# Fitting a nanobody to a TusE/DsrC/DsvC sulfur relay protein

How can a binder grip an acidic surface of helices and loops? Carboxylates and exposed backbone are well solvated by water, so a binder must offer them good partners in exchange. That is the problem posed by this site on a TusE/DsrC/DsvC family sulfur relay protein from Mailhella, and the binder is a nanobody.

Target sequence (possibly one domain): MAEVSYEGKTFEVDEDGFLLRFDDWCPEWLDYVKESEGIAELSDDHKKVIDFLQDYYKKNGIAPMVRIMTKNTGYKLKDIYALFPSGPGKGACKMAGLPKPTGCV

Starting nanobody: QVQLVESGGGLVQAGGSLRLSCGASGTSRPLNVMGWYRQASGKQRELVASIRIDGNASYADSVKGRFTISRDNAKNTVYLQMNSLKPEDTAVYYCKAILYGRAGDEFYWGQGTQVTVSS

This is the structural model for those sequences.
């Protein structure tokens, strides 16, 4: 377990920098990951992916596999990398506050 | 420690151009993200542009089409070409760099350079 500090808030994270608890997700976490990704402004497409990921996690208790993400959002893997440069796991799932994906390589 | 040194700020007339530079020292590791923020007097700091090590760039809507960010990875240097400058672009411009860690990322800031656009 480790800690990340951003804008006066402290977050508990795993060894790879994912939130330990989804309930700790907040706007400051979103901003932290957005800045780390080098994203100037989040688009509606970013928000659609984040909303899908959070809804999926709330219902299923795990992060979706990449194929589930692409199928359900309608974005190809290329589009996910265009939106989230670090990819579906370290980019999108991390920004959404999900734990480190075990089924996404 | 990573140190960021900005240059290229100054006074310019509206419609003019400036080129900002920011060089990084104190690390042999490539900086994963470099970028520019600005803060006008009495306003909140805002992200202007950022660029990843692979050249992927992102811009605030207010500067798209007028500003171009680029980087030279061999020199660990980031540039901001500012064209068609407006008085609203007047601000202190800060260089920012991000070095990825396993659990947490390290954020570094430059000292800022003043850009003043007169009408």

All structures are computed, and every verdict on binding is a prediction drawn from them, not a measurement. Numbering is sequential along each chain rather than by an antibody scheme. Every replacement is in the nanobody, and each mutant is compared with the working design, the best so far.

## 1. L31F

L31 in CDR1 has no steady contact with the target. What does an aromatic ring do here?

Result: The mutant outperforms the starting nanobody in silico and becomes the working design. F31 also makes no steady contact, so the contacts leave the gain unexplained.

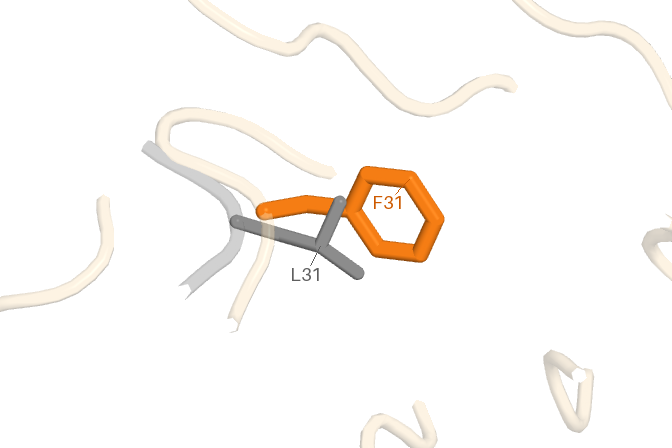
L31F, with no target residue near enough to draw; close-ups show old side chains in gray, new ones in orange and target residues in blue. Throughout, dashed lines are the polar contacts of just the one model drawn; the text follows the consensus of the predictions, so the two can differ.

## 2. S58F

S58 in CDR2 rests against target I39 and A40 and hydrogen-bonds to the A40 backbone. How does phenylalanine compare?

Result: It scores far below the working design and is dropped. The model finds no reliable bound arrangement. A bulky ring that cannot donate a hydrogen bond probably fits poorly so close to the target backbone.

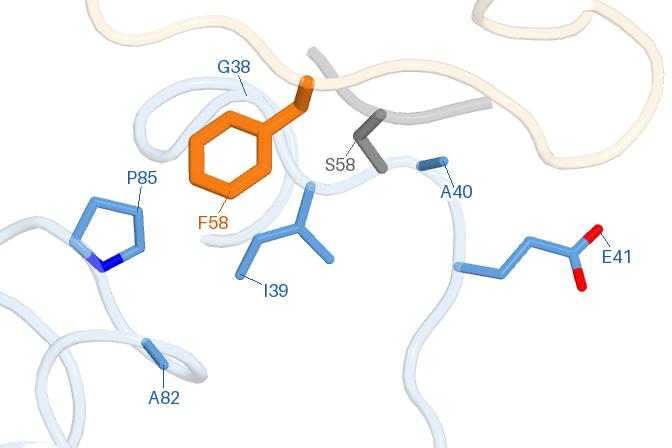
S58F beside target G38, I39, A40, E41, A82 and P85.

## 3. R102K

R102 in CDR3 forms a salt bridge with target D16. What follows from exchanging one cation for another?

Result: The two score about level, and arginine stays. K102 only grazes target E15, D16 and G17, but its charge may still suit this acidic loop without a fixed salt bridge.

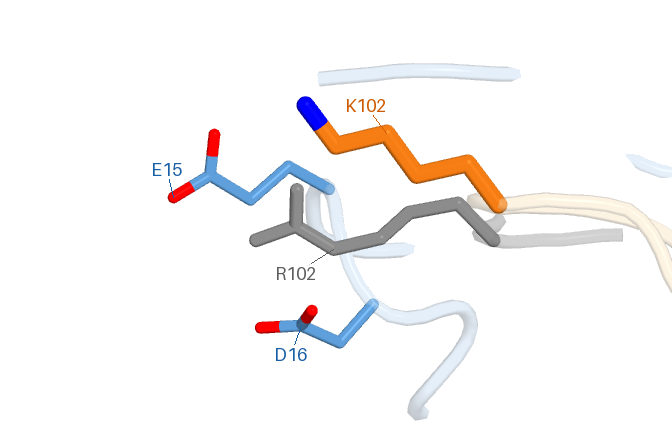
R102K with target E15 and D16.

## 4. N56R

N56 in CDR2 makes no lasting target contact. What does a longer, positive side chain change?

Result: By the model, this mutant is more likely to bind, and it becomes the working design. R56 hydrogen-bonds to the backbone of target Y81 and A82 and lies against P85. Arginine's reach and multiple donors probably suit the carbonyls at this helix end.

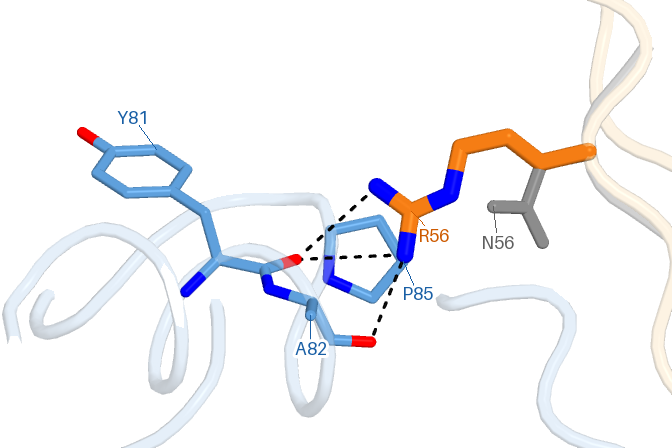
N56R with target Y81, A82 and P85.

## 5. Y100D

Y100 in CDR3 leans on target S36 and hydrogen-bonds to its backbone. How does aspartate fare?

Result: It underperforms badly in silico and is discarded. D100 holds no steady contact, although binder S50 gains a hydrogen bond to the target G38 backbone. Aspartate is probably too short, and its charge may be repelled by nearby target E37.

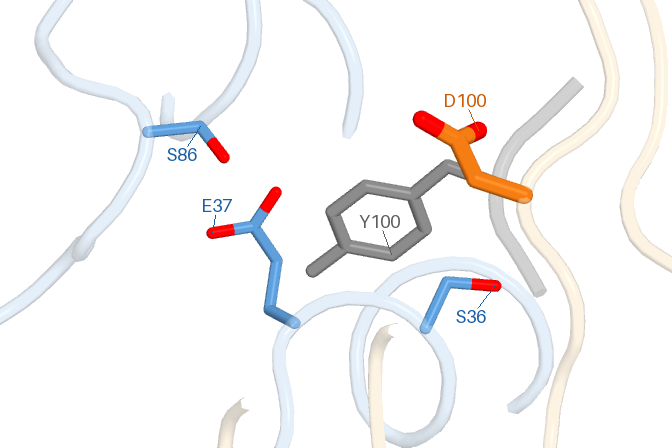
Y100D with target S36, E37 and S86.

## 6. R56K/Y100F

R56 engages target Y81, A82 and P85, while Y100 bonds to the target S36 backbone. What do two conservative replacements do?

Result: The pair scores below the working design, which stands. K56 keeps A82 and P85 but loses the Y81 bond. F100 still touches S36 but has no hydroxyl to bond with. Either lost bond could account for the decline, which comes despite new packing of binder F107 on target E35.

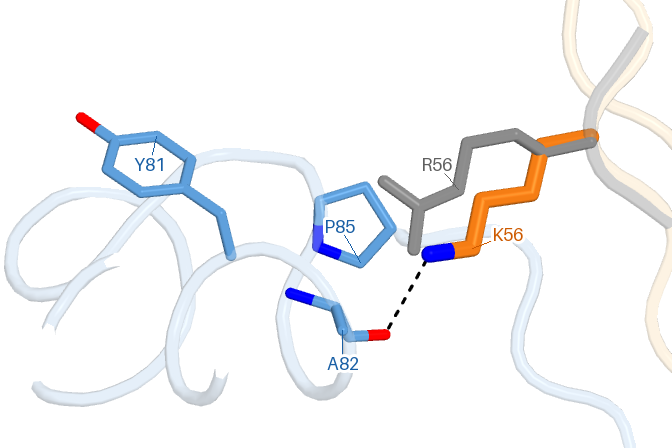
R56K with target Y81, A82 and P85.

## 7. S28L/Y100H

S28 in CDR1 has no steady target contact, and Y100 bonds to the target S36 backbone. What happens with leucine and histidine?

Result: This mutant outperforms the working design in silico and takes its place. H100 hydrogen-bonds to both the backbone and side chain of S36. Binder I98 gains packing on target E35, and binder D105 on target Y32. The compact polar ring may seat CDR3 better, but L28, though it makes no steady contact, could also contribute.

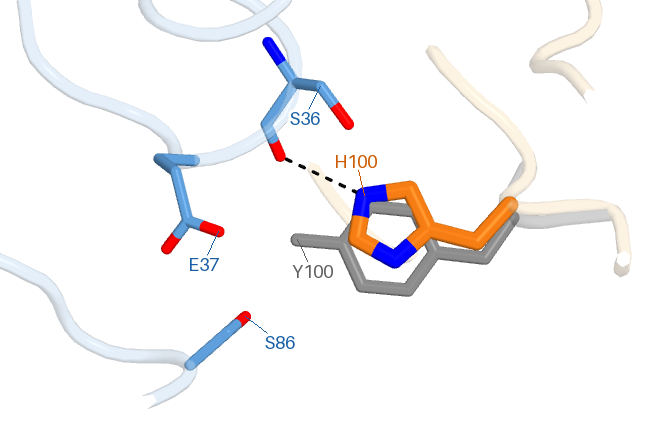
Y100H with target S36, E37 and S86.

## 8. V33L

V33 in CDR1 sits against target G38. What does one extra carbon do?

Result: The model makes binding much less likely, so valine stays. L33 still meets G38, and binder S50 gains a bond to that glycine's backbone. However, binder S58 loses its packing on target I39 and A40, and binder D61 its bond to target E41. Leucine may wedge the surfaces apart.

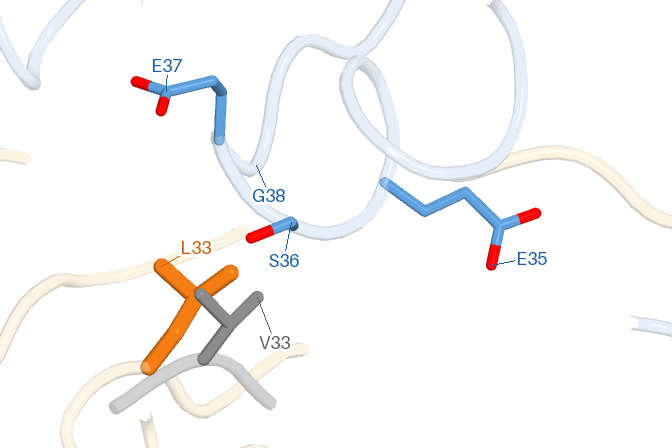
V33L with target E35, S36, E37 and G38.

## 9. G104N/D105S

In CDR3, G104 brushes target V4 and Y32. D105 packs against Y32, bonds to it through the backbone and hydrogen-bonds to target S36. How do two neutral polar residues compare?

Result: They score below the working design and are not kept. S105 preserves those contacts, and N104 bonds to the target E3 backbone. Elsewhere some contacts form, but binder S58, D61 and I98 lose ones with target I39, E41 and E35, respectively. Losing glycine's flexibility may shift the loop, though neither replacement is isolated.

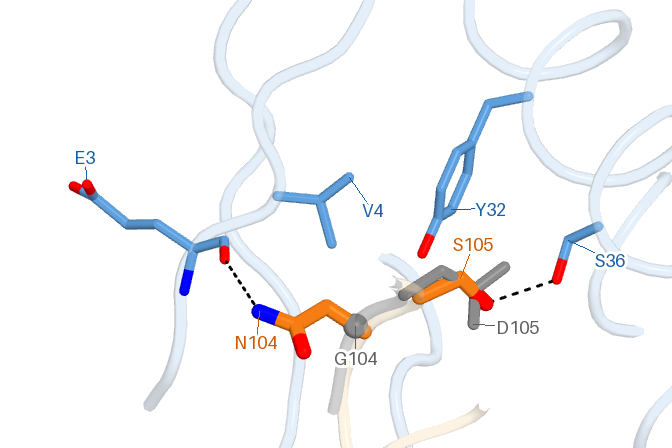
G104N/D105S with target E3, V4, Y32 and S36.

## 10. S50I

S50 in CDR2 touches target G38. What is the effect of a branched hydrocarbon?

Result: The mutant ties with the working design in silico, and serine stays. I50 spreads across target E35, G38, I39 and A40, and binder R52 gains packing on target E37. Binder Y37 loses its packing on E35, so gains and losses may cancel.

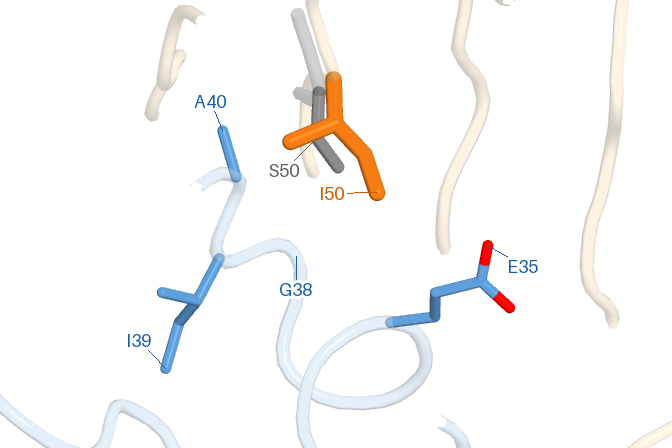
S50I with target E35, G38, I39 and A40.

## 11. R102I

In the current working design, R102 forms salt bridges with target E15 and D16 and bonds to the E15 backbone. How does an uncharged side chain fare?

Result: By the model it is less likely to bind, and it is set aside. I102 merely skims the loop. Lysine did the same without a penalty in an earlier working design, which suggests that positive charge is what matters.

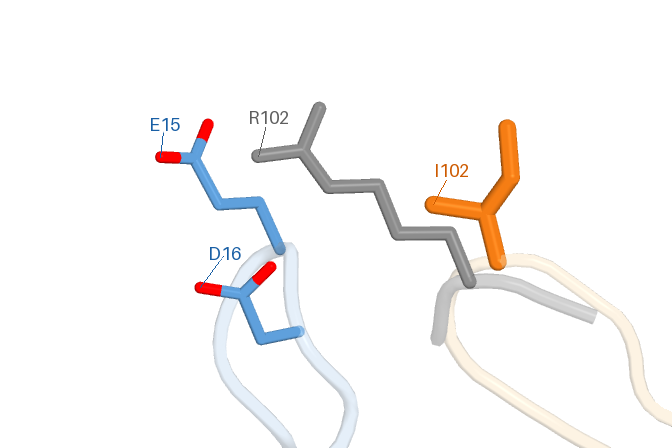
R102I with target E15 and D16.

## 12. R56I/D105A

R56 engages target Y81, A82 and P85, while D105 contacts target Y32 and S36. What if both become nonpolar?

Result: The mutant scores far below the working design and is dropped. I56 has no steady contact, and A105 keeps Y32 but loses the S36 bond. Binder R52 also loses its bond to the target E37 backbone. The missing hydrogen bonds are a plausible cause, though the penalty cannot be divided between the replacements.

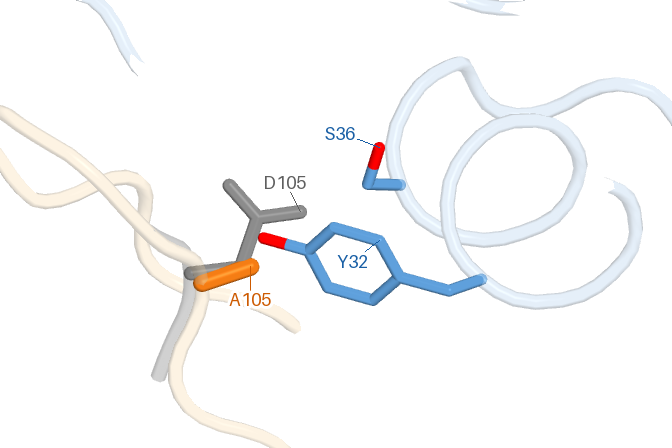
D105A with target Y32 and S36.

## 13. R102K/D105W

R102 pairs with target E15 and D16, and D105 bonds to target Y32 and S36. What do lysine and tryptophan do together?

Result: They underperform by a wide margin in silico, and neither is kept. K102 has no steady contact. W105 rests on Y32 and S36 without hydrogen bonds, and binder H100 loses both its bonds to S36. Because R102K alone was neutral earlier, tryptophan's bulk is the likelier cause.

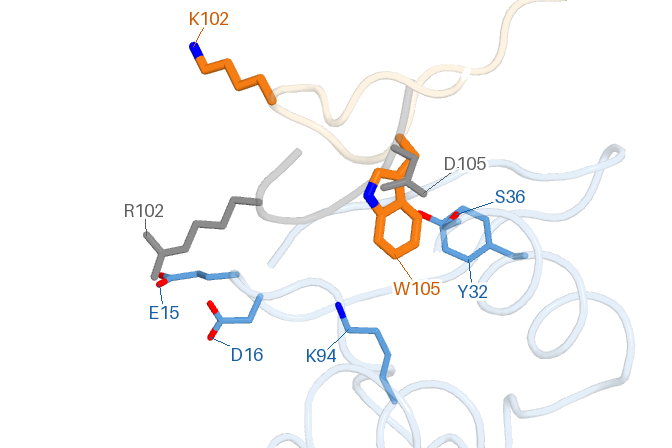
R102K/D105W with target E15, D16, Y32, S36 and K94.

## 14. V33H/I98H

V33 lies against target G38, and I98 in CDR3 against target E35. How do two histidines compare?

Result: The mutant is far less likely to bind, by the model, and is discarded. No dependable complex emerges. Crowding at binder position 33 would fit the V33L outcome, but H98 may share the blame.

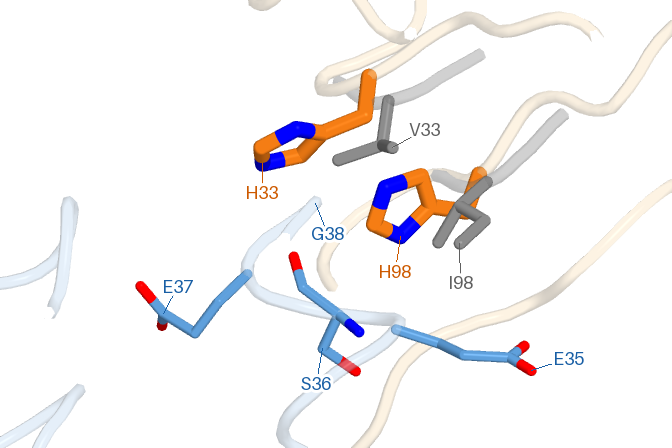
V33H/I98H with target E35, S36, E37 and G38.

## 15. S50N

S50 touches target G38. What does an amide change?

Result: It scores below the working design, so serine remains. N50 still touches G38, and the contacts do not explain the decline. Since isoleucine was tolerated, the cost may come from burying an unpaired amide rather than from size.

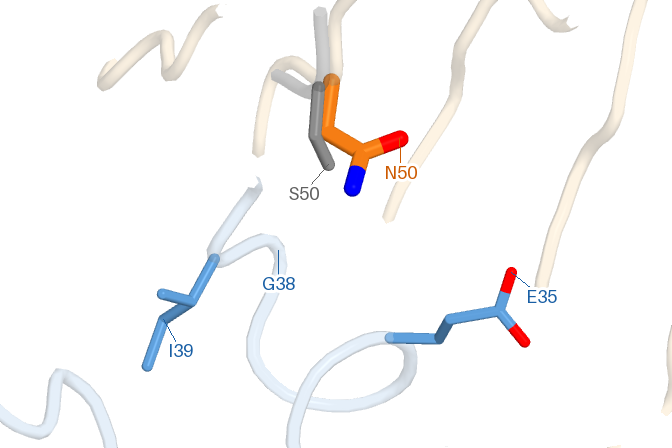
S50N with target E35, G38 and I39.

## 16. Y59R

Y59 in CDR2 only skirts target A40 and E41. What does arginine do here?

Result: The prediction is essentially unchanged, and tyrosine stays. R59 just grazes A40 and forms no salt bridge with E41, probably because it lies too far toward the interface's edge.

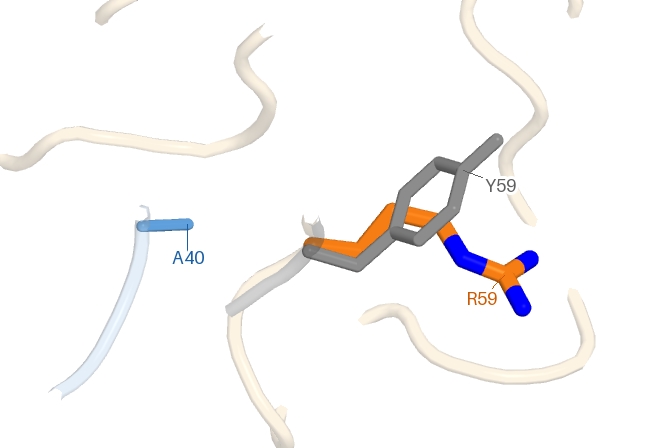
Y59R with target A40.

## The best design

The best design carries S28L/L31F/N56R/Y100H and scores far above the starting nanobody, with a confidently predicted interface.

Final nanobody: QVQLVESGGGLVQAGGSLRLSCGASGTLRPFNVMGWYRQASGKQRELVASIRIDGRASYADSVKGRFTISRDNAKNTVYLQMNSLKPEDTAVYYCKAILHGRAGDEFYWGQGTQVTVSS

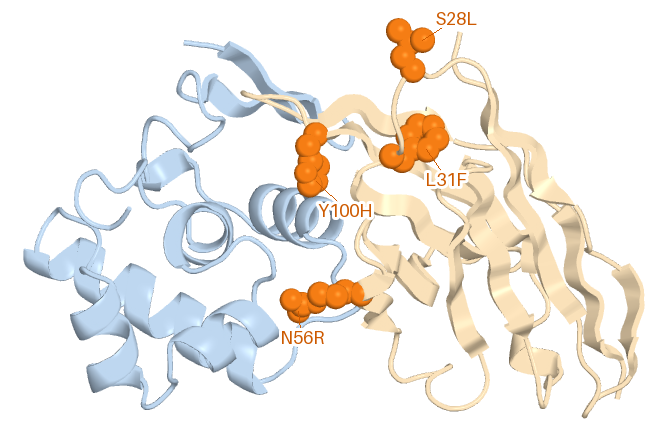
The final complex, with the target pale blue, the nanobody pale orange and side chains that differ from the start as orange spheres.

## What this target wants

The predictions favor cations and hydrogen-bond donors around a close fit to target residues 35–40. Binder Y37 and K96 pair with target E35, and binder R52 with target E37, although none of the three was varied. They favor arginine at binder 56 for the target Y81–A82 backbone, and a positive charge at binder 102 for target E15 and D16.

Near target S36, the preferred choice at binder 100 is a ring that can hydrogen-bond, with histidine in the best design. Binder D105 also bonds to S36 and, with binder F107, covers target Y32. Against target G38–A40, the predictions favor compact side chains: valine at binder 33 and serine at 58. Binder 50 accepts serine or isoleucine.

The models argue against extra bulk at binder 33, 58 and probably 105, aspartate at 100, asparagine at 50 and isoleucine at 102. More contacts alone do not ensure a better prediction, and a residue with no steady contact, such as binder F31, can still improve it.